An arginine on one of the target's helices is the landmark of this site, offering both a positive charge and a long stem for other side chains to lean on. The target is a Sua5 family C-terminal domain-containing protein from Clostridium sp., possibly just one domain of it, and the binder is a 63-residue minibinder. All structures here are computer models, and every effect on binding is predicted from them rather than measured.

Target sequence: QDKQLRPNAPGMKYIHYAPNASLKIIKGDLNKTIEKINEMVQNYIDAEKKVGIIATDETINNYKKGEVVSIGSRKDLNTIAHNLFYVLRTFDEKNVDLILSEAFEEKDMGVAIMNRLKKSAGYDIINLD

Starting binder: EKMERYTVKLRPDITANLLVTDHFVFVKFVDSDGKTLASLLLYPNDEETVEIRGHRFTVRVIR

This is the structural model for those sequences.
């Protein structure tokens, strides 16, 4: 009945929904982001790695290789907030070697979404511009 | 999906605006002019602490 949270316990890191695979965020102009992710996916596949991609409803069809999952719509950040936890867990089930993620607009809820995603990535971010 | 909004005055100069859904809670801390000072996205059983203008605020979602 009594539920007390201890924020600095080791289990608290897992509550932040970190996937087993390394997660890397590709941030920049959306078209350049898609081009960079496609390039990286091809390189990893050539190296016999299984790559996950976090895309959106708007961009999912721009990726022909890799394990692509849509996290929701860029037009409704509520959908992305809703799906964030599920998508990270999905890649654990797929046993990918790494995950590449698009970034989202850091306005309003997007700031909080990106903060959670950055934590899951260990702040591994490629900034294209 | 049902979305409920709440406003909590924490200090004369700091207000928390909450968007509560079945899946997440979004908290936006604003000053008296409505300027965003910080924001949090919390899921069930999350607890987060922010420091704003020298004051610490802890938000916990219990479900």
């Amino acid at each position: 009945q009594d539920k007390q949270l201890r924020p600095n316990a080791p289990g608290m890191k897992y509550i932040h929904y970190a996937p087993n695979a390394s997660l890397k965020i590709i941030k920049g102009d959306l078209n350049k982001t898609i081009e960079k992710i496609n390039e990286m996916v091809q390189n990893y596949i050539d190296a016999e790695k299984k790559v996950g991609i976090i895309a959106t409803d708007e961009t999912i069809n721009n990726y022909k290789k890799g394990e692509v999952v849509s996290i929701g719509s860029r037009k409704d950040l509520n959908t992305i907030a809703h799906n964030l936890f599920y998508v990270l867990r999905t890649f654990d089930e797929k046993n990918v070697d790494l995950i590449l993620s698009e970034a989202f607009e850091e306005k309003d809820m997007g700031v909080a979404i990106m903060n959670r995603l950055k934590k899951s990535a260990g702040y591994d971010i490629i900034n294209l511009d | 999906e049902k979305m409920e909004r709440y406003t909590v005055k924490l200090r004369p100069d700091i207000t928390a605006n909450l968007l509560v859904t079945d899946h997440f809670v979004f908290v936006k801390f604003v000053d008296s002019d409505g300027k965003t000072l910080a924001s949090l996205l919390l899921y069930p059983n999350d607890e987060e602490t922010v420091e704003i203008r020298g004051h610490r605020f802890t938000v916990r979602v219990i479900r």

That arginine is the target's R116. At the outset, binder residues L41 and Y43 rest against it, while D46 and E48 form salt bridges with it. Each mutant is built from the current lead and compared with it, beginning with the starting design.

The first replacement is Y43D, in a binder loop, where the tyrosine lies against target R116 and hydrogen-bonds to the backbone of target A81. Predicted binding is weaker, so the lead stands. The binder shifts, and the aspartate touches target F85 and forms a salt bridge with R116. That bridge may not make up for the lost ring and hydrogen bond, or for binder F24 slipping away from target N78.

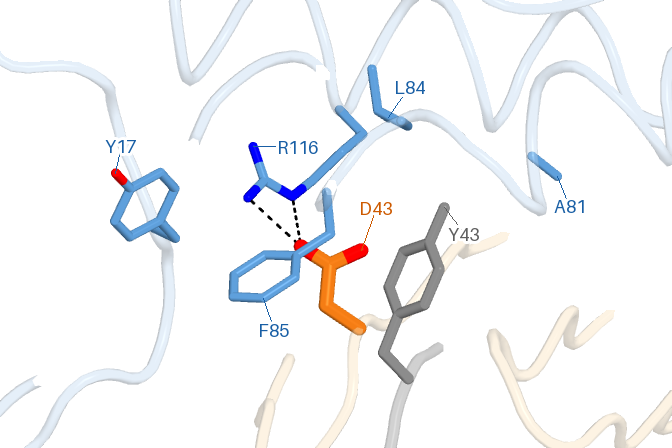
Y43D beside target A81, F85 and R116, with the old side chain gray, the new one orange and target residues blue. Only one of the repeated predictions is pictured each time, with dashes for its possible hydrogen bonds; some don't hold up in repeat predictions, and the text doesn't count them.

L41K alters the binder's fourth strand. The leucine nestles among target A81, A112, I113 and R116, and its backbone hydrogen-bonds to R116. Predicted affinity falls steeply, and the leucine stays. The mutant cannot be placed reliably on the target, but a positive charge probably suits neither a greasy patch nor a neighboring arginine.

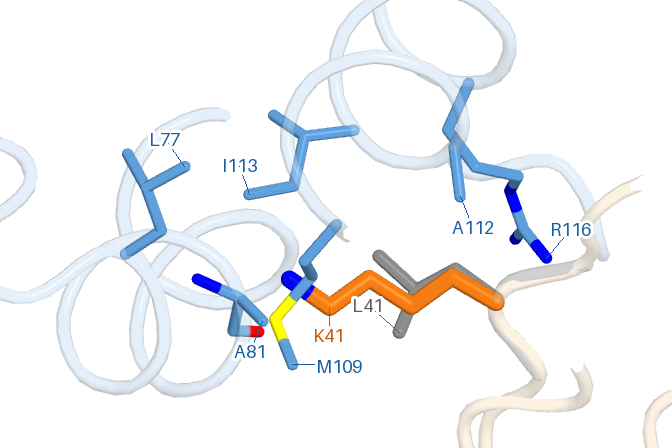
L41K laid onto the earlier design's pose, near target A81, A112, I113 and R116.

L41Y puts an aromatic ring in place of the same leucine and its mostly nonpolar contacts. This is predicted to impair binding severely, and it is discarded. Again no dependable pose emerges. A rigid ring tipped with a hydroxyl may be too large for the space, suggesting that shape matters here as well as charge.

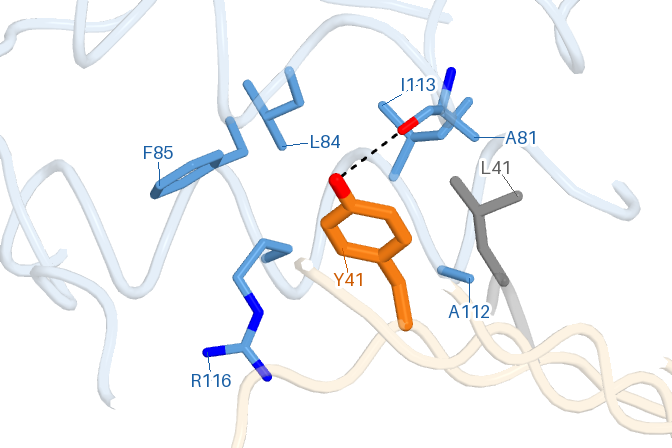
L41Y among target A81, F85, A112, I113 and R116.

At the binder's N-terminus, E1K reverses the charge of a glutamate that only grazes target H82. Predicted binding is essentially unchanged, and the lead remains. The lysine finds no lasting partner, so this position seems to contribute little.

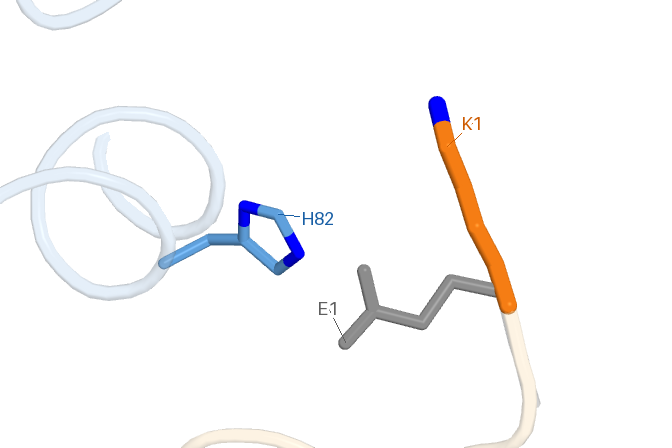
E1K near target H82.

F24Q replaces a binder loop phenylalanine that sits against target N78, A81, H82 and M109. Predicted binding is far weaker, and F24 is kept. With no trustworthy pose to inspect, the likely explanation is that a flexible, polar amide cannot stand in for a broad nonpolar ring.

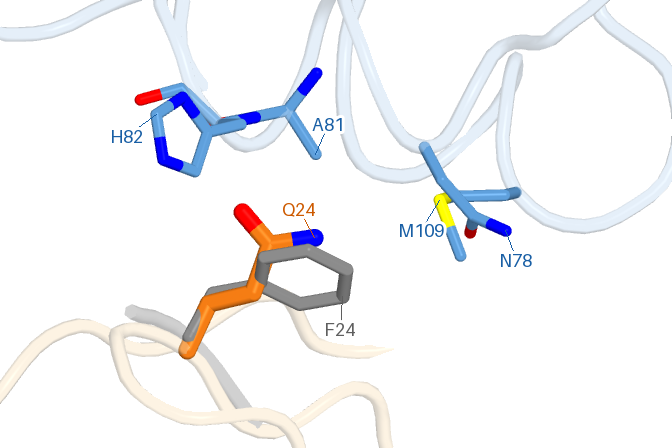
F24Q laid onto the earlier design's pose, with target N78, A81, H82 and M109.

F26Y adds a hydroxyl to a ring on the binder's third strand that lies against target M109 and A112. The replacement is predicted to improve binding, and this mutant becomes the current lead. The pose shifts, but the ring keeps both contacts and the tyrosine hydrogen-bonds to the backbone of M109. The gain plausibly comes from adding a polar bond without giving up packing.

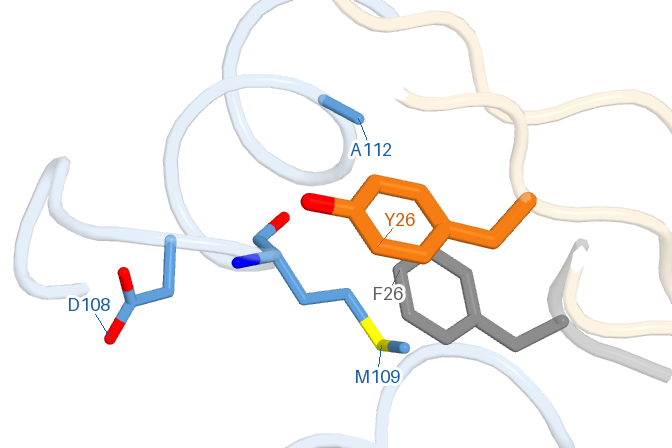
F26Y beside target D108, M109 and A112.

F24H swaps one ring for another at binder position 24, where the phenylalanine now touches target A81, H82 and M109. Predicted affinity drops sharply, leaving the lead as it is. The mutant's placement is uncertain. Histidine is smaller and more polar than phenylalanine, so being aromatic is apparently not enough.

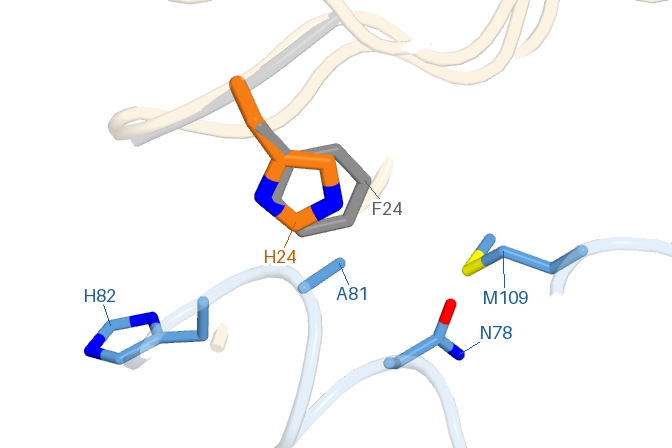
F24H laid onto the earlier design's pose, near target N78, A81, H82 and M109.

The next mutant combines H23D, S39Q and I62V. The binder's loop residue H23 leans on target H82, its fourth-strand S39 brushes target V111 and A112, and its I62 has no regular contact. Together the replacements are predicted to impair binding, and the set is dropped. D23 stays against H82 and adds a hydrogen bond to it, Q39 merely skims target D108, M109 and V111, and V62 remains out of contact. These contacts do not explain the loss, and no single replacement can be blamed.

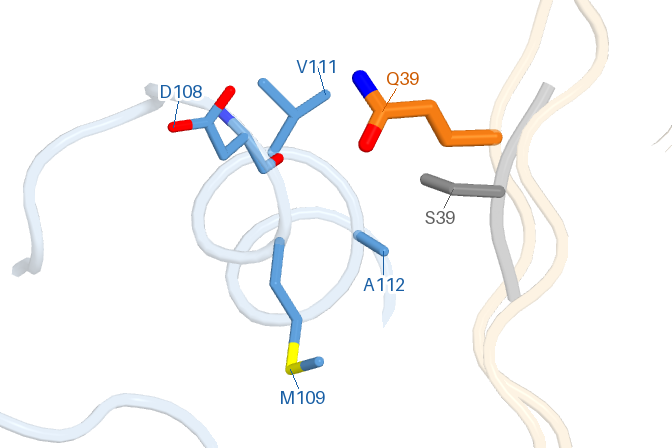
S39Q near target D108, M109, V111 and A112.

Another trio is H23D, Y43D and E48D. In the current lead, H23 touches target H82, Y43 rests on target F85 and R116 while hydrogen-bonding to the A81 backbone, and E48, on the fifth strand, forms a salt bridge with target K119. Predicted affinity rises, and all three are carried forward. In a shifted pose, D23 hydrogen-bonds to H82, D43 touches F85, and D48 keeps the K119 bridge while meeting target H16. Binder T21 also comes against H82. Extra negative charge may suit this basic surface, but the credit belongs to the group. Y43D was unfavorable alone in the starting design, so its value seems to depend on context.

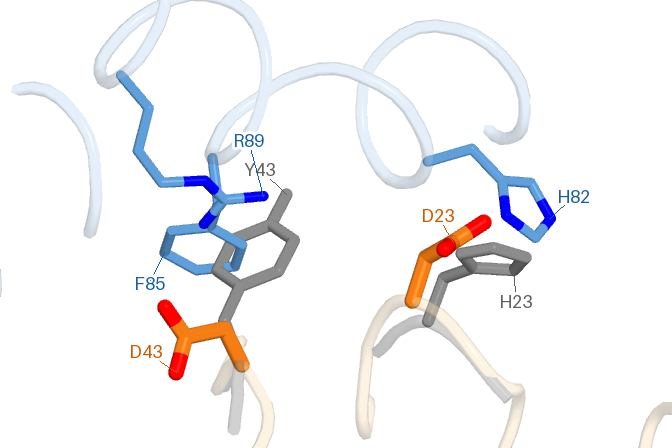
Y43D and H23D with target H82, F85 and R89, the old binder laid onto the new pose.

L41M offers a flexible, unbranched nonpolar side chain where the binder's leucine still contacts target A81, A112, I113 and R116. Predicted binding weakens, and the leucine is retained. The binder moves, and the methionine reaches target M109 but loses I113. New contacts from binder D23 to target Y86 and from binder P44 to target F85 do not rescue it. Leucine's compact, branched shape probably fits better than any of the alternatives tried.

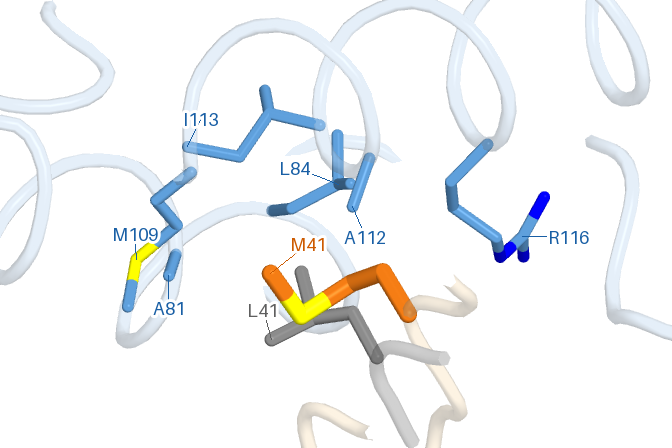
L41M among target A81, M109, A112, I113 and R116.

One step along the strand, L42F replaces a binder leucine with no consistent target contact. Predicted binding is much stronger, making this mutant the current lead. The phenylalanine itself only just reaches target F85 and R116, but the pose changes around it. Binder L41 trades target A81 and I113 for F85 and regains its backbone hydrogen bond to R116, while binder D43 forms a salt bridge with target R89. The benefit therefore looks indirect, with the larger ring perhaps seating its neighbors more favorably.

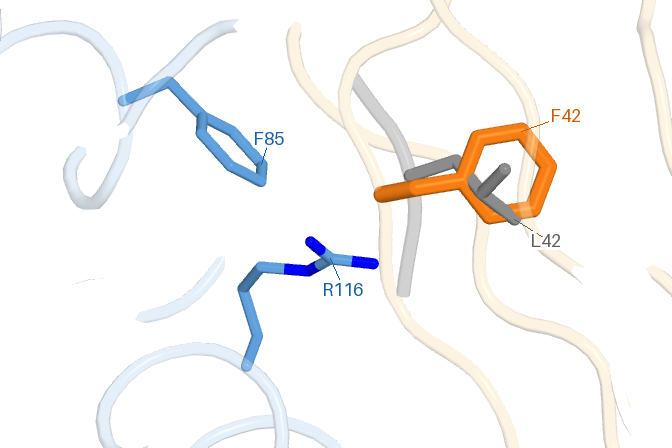
L42F near target F85 and R116, the old binder laid onto the new pose.

F24D, D43S and D46A arrive together, all in binder loops. F24 covers target A81, H82 and M109. D43 touches target Y17 and F85 and pairs with R89, while D46 lies against target Y14 and hydrogen-bonds to the H16 backbone. Predicted affinity plunges, and none is adopted. The models settle on no convincing pose. Losing F24 could be enough, judging by the earlier mutants, but the cost of removing the two aspartates cannot be separated out.

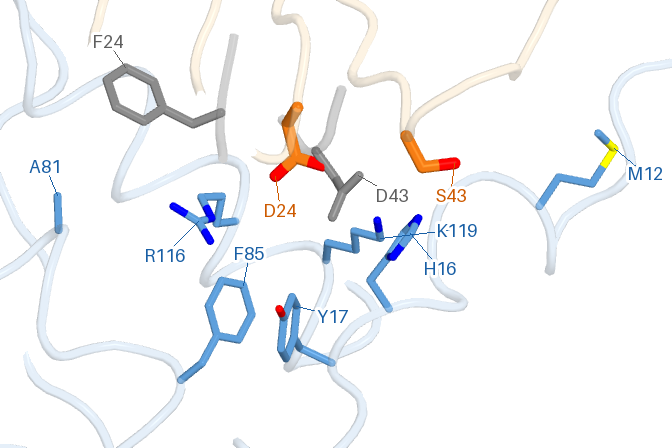
F24D and D43S with target H16, Y17, A81, F85 and R116.

E47T removes a charge from a binder loop, where the glutamate makes only glancing contact with target Y14. Predicted binding holds about level, and the lead is unchanged. The pose shifts and the threonine has no stable contact, suggesting that the glutamate adds little.

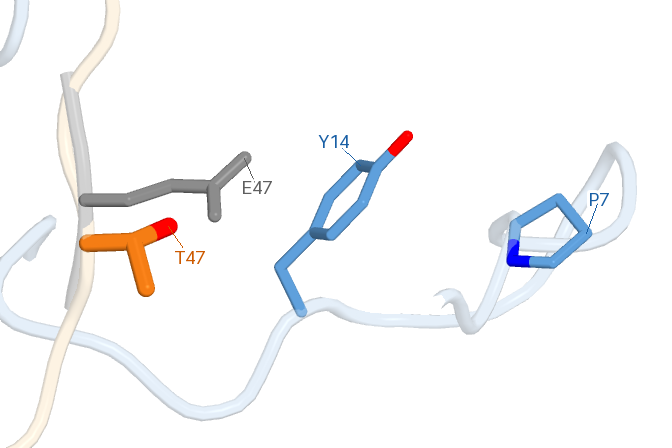
E47T near target P7 and Y14.

N45F places a large ring at a binder loop position whose asparagine does not regularly meet the target. It makes no appreciable difference to predicted binding and is not kept. The phenylalanine also stays unengaged, and nonpolar bulk presumably helps little without a surface to settle against.

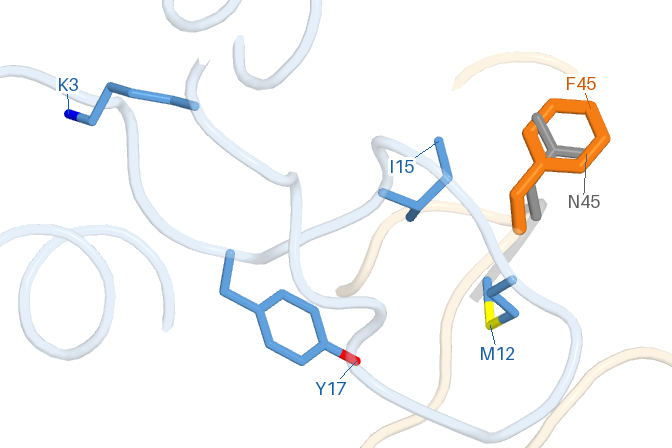
N45F with target K3, M12, I15 and Y17.

F24V puts a small nonpolar side chain in place of the binder ring that spans target A81, H82 and M109. The replacement is predicted to impair binding greatly, so F24 stays. The valine hardly reaches A81, H82 and F85, and binder L41 leaves F85 for A81 and I113. Taken with the glutamine and histidine results, this suggests that position 24 needs both size and nonpolar character.

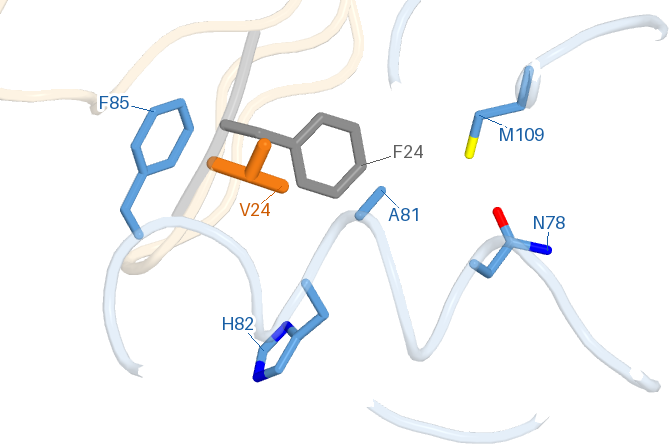
F24V near target A81, H82, F85 and M109.

R60K exchanges one positive side chain for another at a binder loop position with no sustained target contact. Predicted affinity stays about the same, and the arginine is left in place. The lysine finds no partner either, as expected of a conservative change away from the interface.

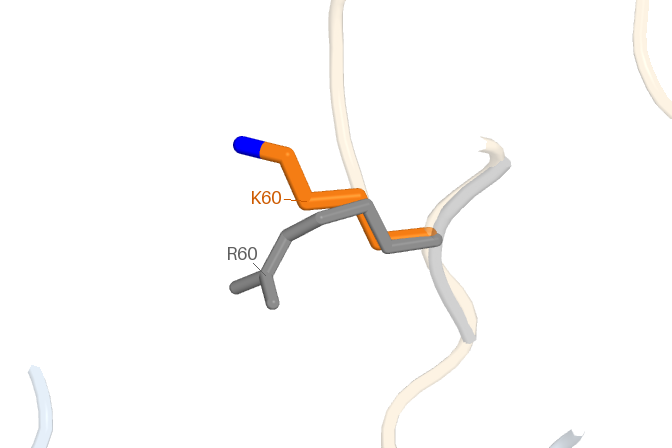
R60K, the old binder laid onto the new pose, with no target residue close enough to be drawn.

The best design overall carries H23D, F26Y, L42F, Y43D and E48D. Its predicted binding is far stronger than that of the starting design, and its interface is modelled with confidence.

Final binder: EKMERYTVKLRPDITANLLVTDDFVYVKFVDSDGKTLASLLFDPNDEDTVEIRGHRFTVRVIR

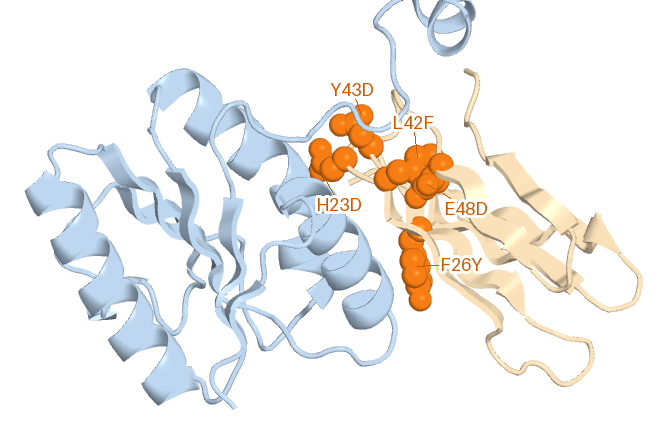
The whole final complex, with the target pale blue, the binder pale orange and side chains that differ from the start as orange spheres.

For this target, the predictions favor a closely fitted nonpolar center. Binder position 24 needs a large hydrophobic ring over target A81, H82 and M109. Position 41 prefers leucine, lying against target F85, A112 and R116 with a backbone hydrogen bond to the arginine. Tyrosine is favored at 26, against target M109 and A112, although its hydrogen bond is not evident in the final model. Phenylalanine is favored at 42, apparently for how it seats the binder.

Around that center, the best model uses aspartates: binder D23 with target H82, D43 with R89, D46 with the H16 backbone, and D48 with R116 and K119. These are supported as a set rather than one by one. The predictions argue against smaller or more polar side chains at 24, and against charge, extra bulk or even methionine at 41, while the replacements tried at peripheral positions 1, 45, 47 and 60 offer no clear gain.